Designing a minibinder for a reverse transcriptase-like protein

The starting design is a helical minibinder of 94 residues. Its third and fifth helices lie against a helical face and an adjoining loop of the target, a reverse transcriptase-like protein from Burkholderiales.

Target sequence: MSEQPWIVHCDGSAVPNPGRMACGVVLLAPDGSRHTVSRAIPTVGCNNEAELWAITVALAELRRLGATSAVLHSDNSTVVAQLAAPEAGRPAPILRLEPAFEAARRLMAEFGEARLQWVPRHRNGQADALARAAQGLPEKPVLPPGRKRLSKARRKNG

Starting binder: QLSVEDIEALFGQTDKLVEIARRLSGVTRQIYLLGIYLLAMNAAQEDSPSAKRALQRALDIFQRIRREIPDLSPSQRAVIQYFINQLEQELRRR

Predicted starting complex, target first:
């Protein structure tokens, strides 16, 4: 009898970009319970590095909670392509970060069943809010009732 | 927020960082190793004597881990070698 995967949303941000990094993670267990991480990353970097940290934090939290199957979502198309695309379709390496991307690919391959999928920014709003909270930034405006819950009026990048 | 000097100092605790890696295993160890590498690459964004020393210390840490931890998985061994190769390359540029 197999269990349903954990559903995870990640957001790493650097504000300004480059600048102070933070991450937000939402983890939904198969039993319906919800877990969150809102964490300042203590180094300066770019959005791609922040997202890699966020995915790493998500995998650490999944391990701590005993998860062996997860679908992780990220709104950073560059990081998703680097981590999830087959080698033949993978974009050119980000030279400085390539060993970290290779480590993350191996980590995901050995995690049991971990998959990373792209998600549009407006569907990643809870993780975005957690990352912004860790940086001390205000939440983005909420749309009026009866419409989509989260606005995409601005990019996360400064 | 950690400065390059803070990272250099952290990596000066080489025995402690190697012992942590030894006590960890599996996926948890891999996450730890990746964290050390990302800190080293943060230091590498600066071209300074402190950055060079931080990179050398990170290299020493990974070389000790490769040499001294007997239960490294094939994947962990490969990842450590990738990190060593990149750190050596970064040091050559300096």
């Amino acid at each position: 009898m197999s269990e349903q995967p954990w559903i995870v949303h990640c957001d790493g941000s650097a504000v300004p970009n480059p600048g102070r990094m933070a991450c937000g993670v939402v983890l939904l267990a198969p039993d319906g319970s919800r877990h969150t991480v809102s964490r300042a990353i203590p180094t300066v970097g770019c959005n791609n590095e922040a997202e890699l940290w966020a995915i790493t934090v998500a995998l650490a939290e999944l391990r701590r909670l005993g998860a062996t199957s997860a679908v992780l979502h990220s709104d950073n198309s560059t990081v998703v392509a680097q981590l999830a695309a087959p080698e033949a379709g993978r974009p050119a390496p980000i030279l400085r970060l390539e060993p970290a991307f290779e480590a993350a690919r191996r980590l995901m391959a050995e995690f049991g069943e971990a998959r990373l999928q792209w998600v549009p920014r407006h569907r990643n709003g809870q993780a975005d809010a957690l990352a912004r909270a860790a940086q001390g930034l205000p939440e983005k405006p909420v749309l009026p009732p009866g419409r989509k819950r989260l606005s995409k009026a601005r990019r996360k990048n400064g | 927020q950690l400065s390059v000097e803070d990272i250099e100092a952290l990596f000066g605790q080489t025995d402690k960082l190697v012992e942590i890696a030894r006590r960890l295993s599996g996926v948890t160890r891999q996450i730890y190793l990746l964290g050390i590498y990302l800190l080293a690459m943060n230091a590498a964004q600066e071209d300074s004597p402190s950055a060079k020393r931080a990179l050398q210390r990170a290299l020493d840490i990974f070389q000790r881990i490769r040499r001294e931890i007997p239960d490294l998985s094939p994947s962990q061994r490969a990842v450590i070698q990738y990190f060593i190769n990149q750190l050596e390359q970064e040091l050559r540029r300096r």

Along binder helix 3, V27, I31, L34, Y37 and L38 cover a largely nonpolar target surface that includes W53, L59, A100 and L107. Helix 5 follows the target from P99 to E110, and binder L2 pairs its backbone with target P42. All structures and binding effects described here are computed, not measured. Each variant is built on, and compared with, the best design so far, called the incumbent.

1. Does predicted binding survive N42E intact? Result: No, it weakens sharply. Binder N42 rests on target T43 and hydrogen-bonds to the backbone of target V44. The variant has no reliable pose, but its new negative charge may be unwelcome near target E49. N42 stays.

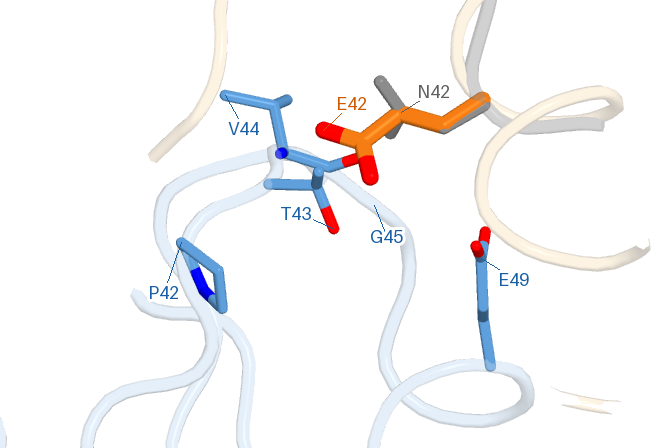
N42E is overlaid on the earlier pose, with the old side chain gray, the new one orange, and target residues including T43, V44 and E49 blue. Throughout, dashed lines are the polar contacts of just the one model drawn; some don't hold up in repeat predictions, and the text doesn't count them.

2. How would you rate L39A+M41Q: helps, hurts, or neutral? Result: It hurts predicted binding badly and is dropped. Binder L39 only grazes target T43 and W53, as M41 does target R96, yet the variant cannot be placed with confidence. Such light contacts do not explain the loss.

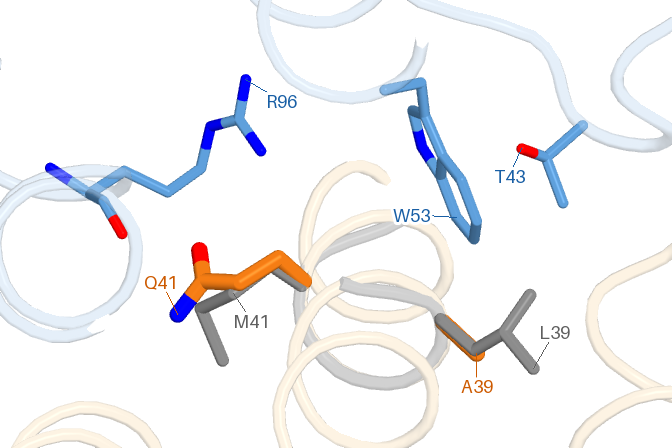
L39A+M41Q is superimposed on the earlier pose beside target T43, W53 and R96.

3. How does L2F+V27L compare with the incumbent in predicted affinity? Result: It falls short. Binder F2 keeps the backbone bond to target P42 and reaches target T43, while L27 meets the same target residues as valine: R63, L107 and F111. The contacts reveal no cause, and the starting design stands.

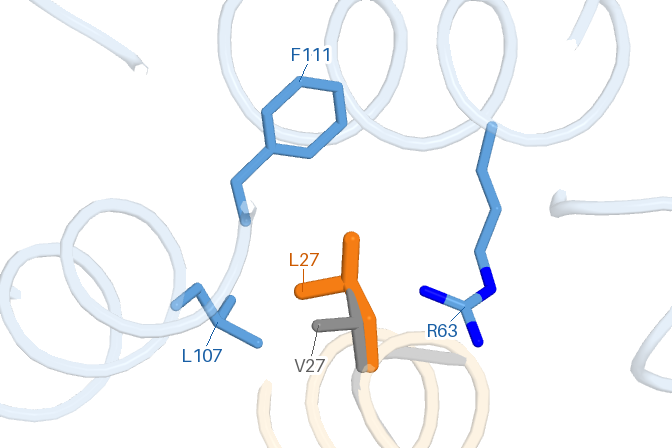
V27L appears with target R63, L107 and F111, the old binder laid onto the new pose.

4. Is binding expected to survive Q30G? Result: Yes, and it improves greatly, giving a new incumbent. On helix 3, Q30 skims target R106, L107 and E110. Glycine only brushes target L107, and binder V27 stops packing against that residue. Since no contact is gained, a plausible inference is that removing a long polar side chain lets the helices settle together more comfortably.

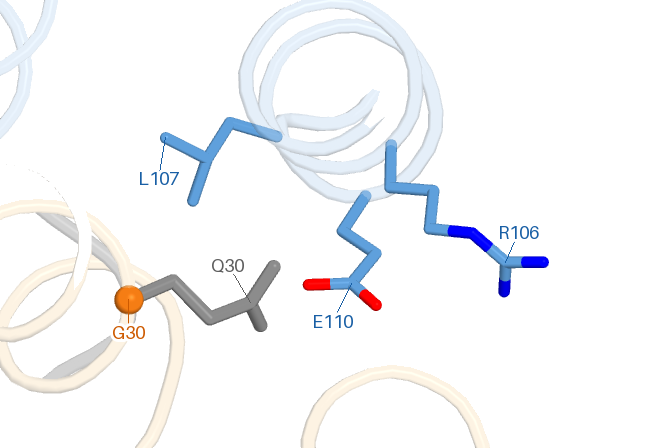
Q30G is shown with target R106, L107 and E110.

5. Does Y37E+Q45S help, hurt, or make no difference? Result: It hurts severely in the prediction and is discarded. Binder Y37 covers target P99 and A100 and hydrogen-bonds to the backbone of target R96, while Q45 bonds to the backbone of target V44. No dependable pose emerges. Glutamate probably cannot replace the ring, and serine may be too short to reach its partner.

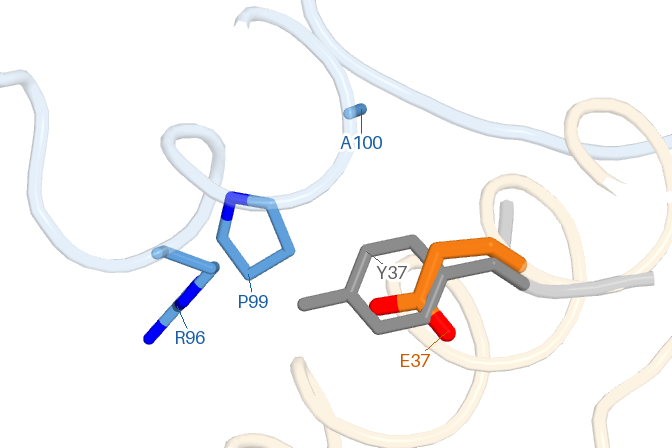
Y37E is shown beside target R96, P99 and A100.

6. Where does F83L stand against the incumbent in computed affinity? Result: It matches closely, and F83 is retained. On helix 5, phenylalanine touches target P99 and A103, whereas leucine reaches only the proline. Binder Y37 also loses its hydrogen bond, while L34 gains target A104. A smaller nonpolar side chain seems adequate here.

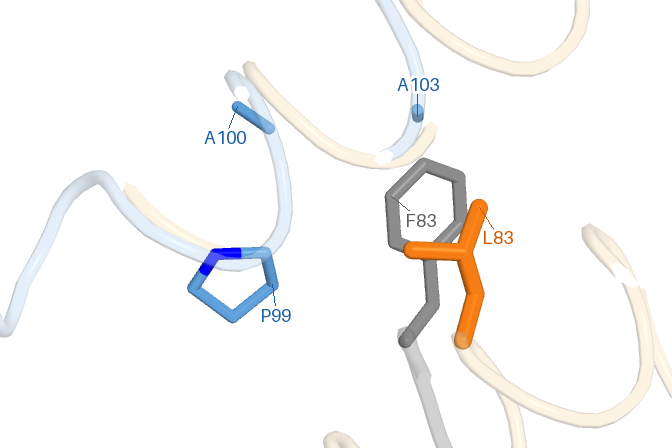
F83L appears with target P99, A100 and A103.

7. Does modelled binding come through L38I+V79D intact? Result: No, it drops steeply, and neither mutation is kept. Binder L38 leans on target W53, and V79 on target A103 and R106. The variant's placement is uncertain. Isoleucine branches closer to the backbone and may fit poorly, while aspartate may bury a charge; either could be responsible.

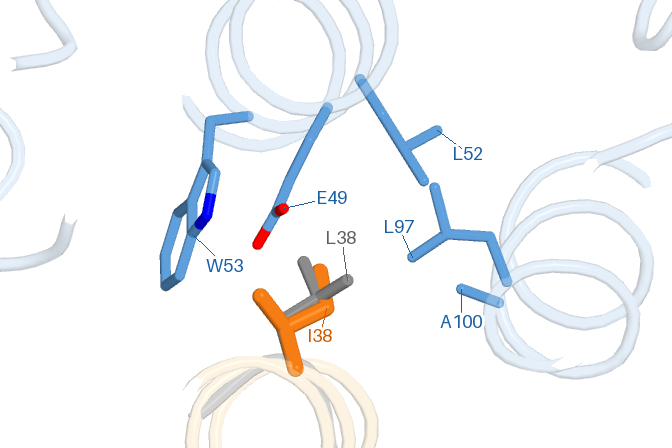
L38I is overlaid on the earlier pose near target L52, W53 and A100.

8. Is L38K+R93V helpful, harmful, or neutral? Result: Very harmful to predicted binding, so the incumbent holds. The variant finds no convincing pose. Binder R93 has no stable target contact, so suspicion falls on lysine replacing the leucine against target W53, though this pair alone cannot establish that.

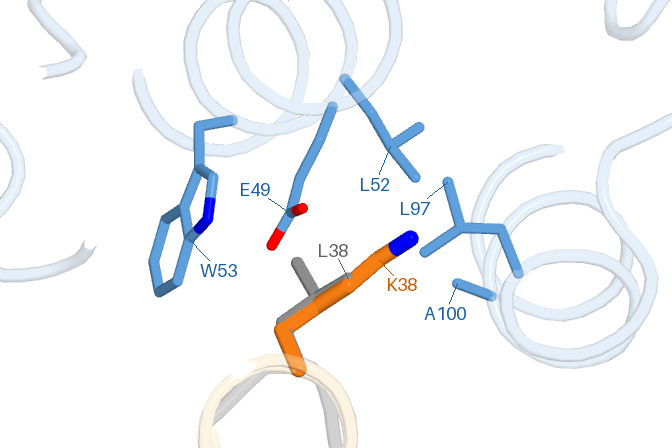
L38K is superimposed on the earlier pose with target E49, W53 and L97.

9. How does the expected affinity of S75Y compare with the incumbent's? Result: It falls far short, and serine stays. On helix 5, S75 hydrogen-bonds to target E110. Tyrosine also has a hydroxyl, but carries it beyond a bulky ring. Crowding is a reasonable guess, although there is no trustworthy pose to confirm it.

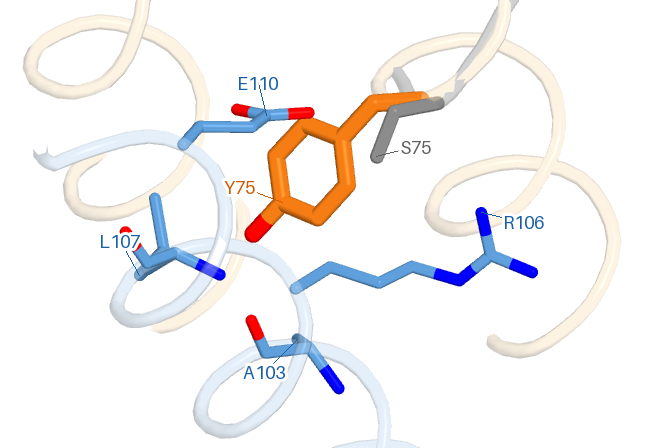
S75Y is laid onto the earlier pose beside target R106, L107 and E110.

10. Does predicted binding withstand I31F+L38M? Result: No, it weakens greatly, and the pair is set aside. Binder I31 nestles among target T56, L59, A60 and L107, and phenylalanine loses the alanine contact. Binder M38 keeps target W53 and adds target L52. Elsewhere some contacts form, but binder Y37 loses its hydrogen bond and F83 leaves target P99. Reshaping these central side chains may disturb the wider fit.

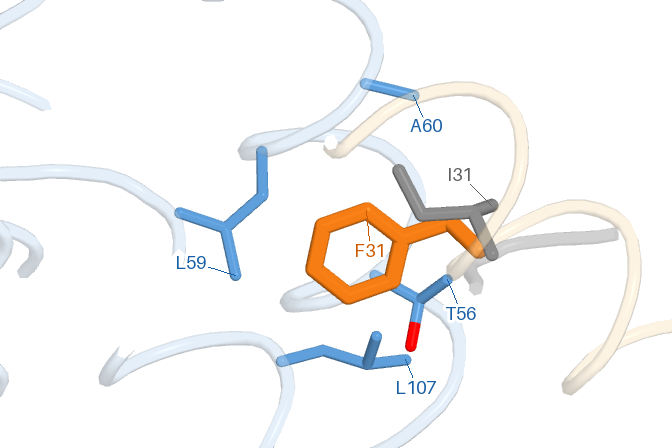
I31F is shown among target T56, L59, A60 and L107.

11. What is your rating of V27E+Q86V: helps, hurts, or neutral? Result: It hurts computed binding heavily and is not kept. In the incumbent, V27 lies against target E110 and F111, and Q86 against target P99. The new arrangement is unresolved. Glutamate would bring like charges together beside a nonpolar ring, a likely penalty, but Q86V may also contribute.

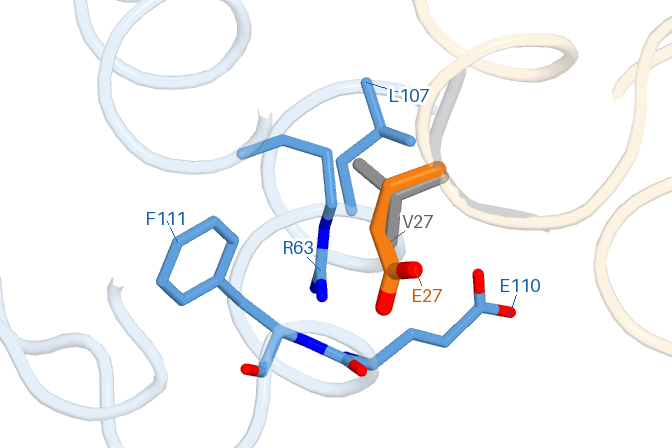
V27E is overlaid on the earlier pose with target R63, L107, E110 and F111.

12. How does L38K alone compare with the incumbent in predicted affinity? Result: It falls far below, again without a reliable pose. Lysine is therefore enough to do the damage without R93V. The site against target W53 probably shields the side chain from water, which suits leucine and penalizes a charge. L38 stays.

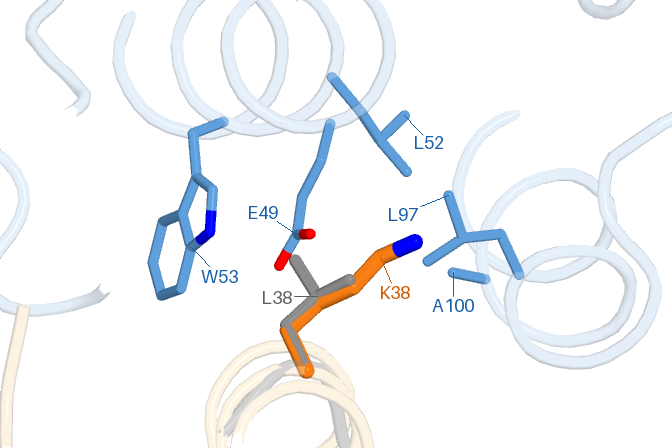
L38K is laid onto the earlier pose among target L52, W53, L97 and A100.

13. Is binding predicted to survive T28D+Y82N intact? Result: Yes, and it improves, so both mutations join the incumbent. Binder T28 hardly reaches target R63, whereas D28 forms a salt bridge with it. On helix 5, N82 largely gives up tyrosine's packing against target P99 and E102. Binder L34 and L39 gain contacts with target A104 and W53, respectively, while V79 loses target R106. The charge pair is an attractive explanation, but neither mutation is tested alone.

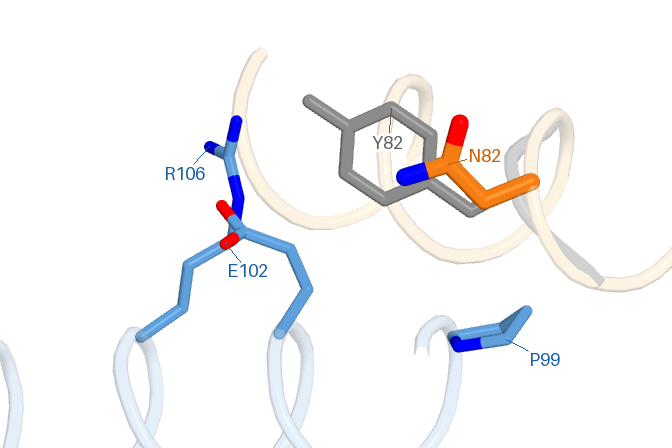
Y82N appears beside target P99, E102 and R106.

14. Would you call G35E+Q86R helpful, harmful, or neutral? Result: Helpful to predicted binding, and both mutations carry forward. Binder G35 scarcely meets target W53, while E35 packs against it. R86 keeps glutamine's contacts with target R96 and P99 and extends to target L95. Binder Q45 also gains a hydrogen bond to target R96. Long charged side chains can pack through their carbon stems, which may be the benefit here, although the two contributions cannot be separated.

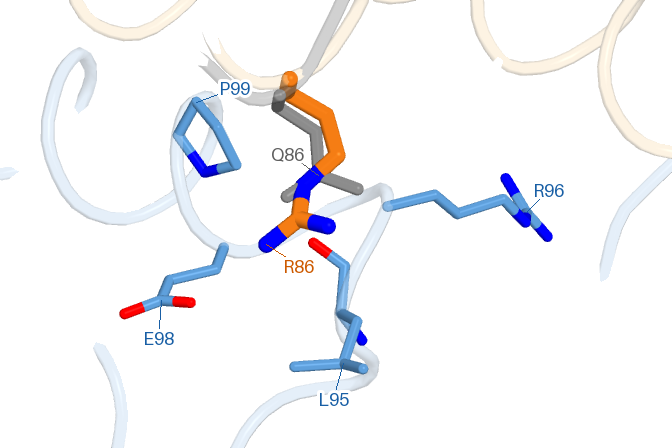
Q86R is shown with target L95, R96, E98 and P99.

15. How does N42F fare against the incumbent in modelled affinity? Result: It is a close match, so N42 remains. Phenylalanine gives up the hydrogen bond to the target's V44 backbone but lies against target T43 and V44. Packing apparently can replace that bond, suggesting that N42E suffers from its charge, though that variant is built on a different design.

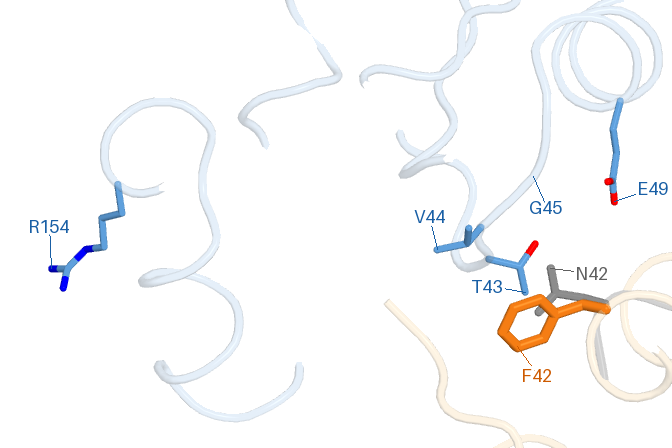
N42F appears beside target T43, V44, G45 and E49.

The best design overall is variant 14, which carries T28D+Q30G+G35E+Y82N+Q86R. It has a confidently modelled interface and is predicted to bind far better than the start.

Final binder: QLSVEDIEALFGQTDKLVEIARRLSGVDRGIYLLEIYLLAMNAAQEDSPSAKRALQRALDIFQRIRREIPDLSPSQRAVIQNFINRLEQELRRR

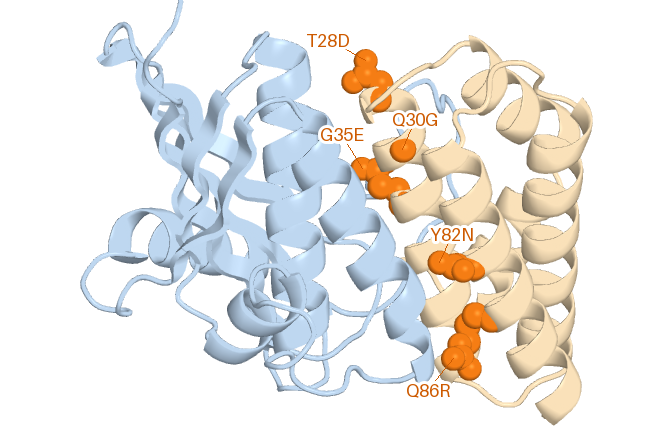
The final complex shows the target in pale blue and the binder in pale orange, with side chains that differ from the start as orange spheres.

Against this target, the predictions favor a nonpolar core on binder helix 3: V27 against target F111, I31 against target L59 and L107, L34 and Y37 around target A100, and L38 against target W53. Glycine at binder position 30 gives the only gain traced to a single mutation. On helix 5, they favor a small hydrogen-bonding S75 facing target E110, a nonpolar V79, and phenylalanine or leucine at position 83.

Around that core, the favored binder pairs D28 with target R63 and extends the long side chains of E35 and R86 toward target W53 and L95, though each arrives with a second mutation. Binder L2, N42 and Q45 hydrogen-bond to the target loop's backbone, and position 42 also accepts phenylalanine.

The predictions argue most directly against lysine at binder position 38, glutamate at 42 and tyrosine at 75. The paired mutations also suggest avoiding acidic side chains at 27, 37 and 79, extra bulk at 31, and replacing L39 and M41 together.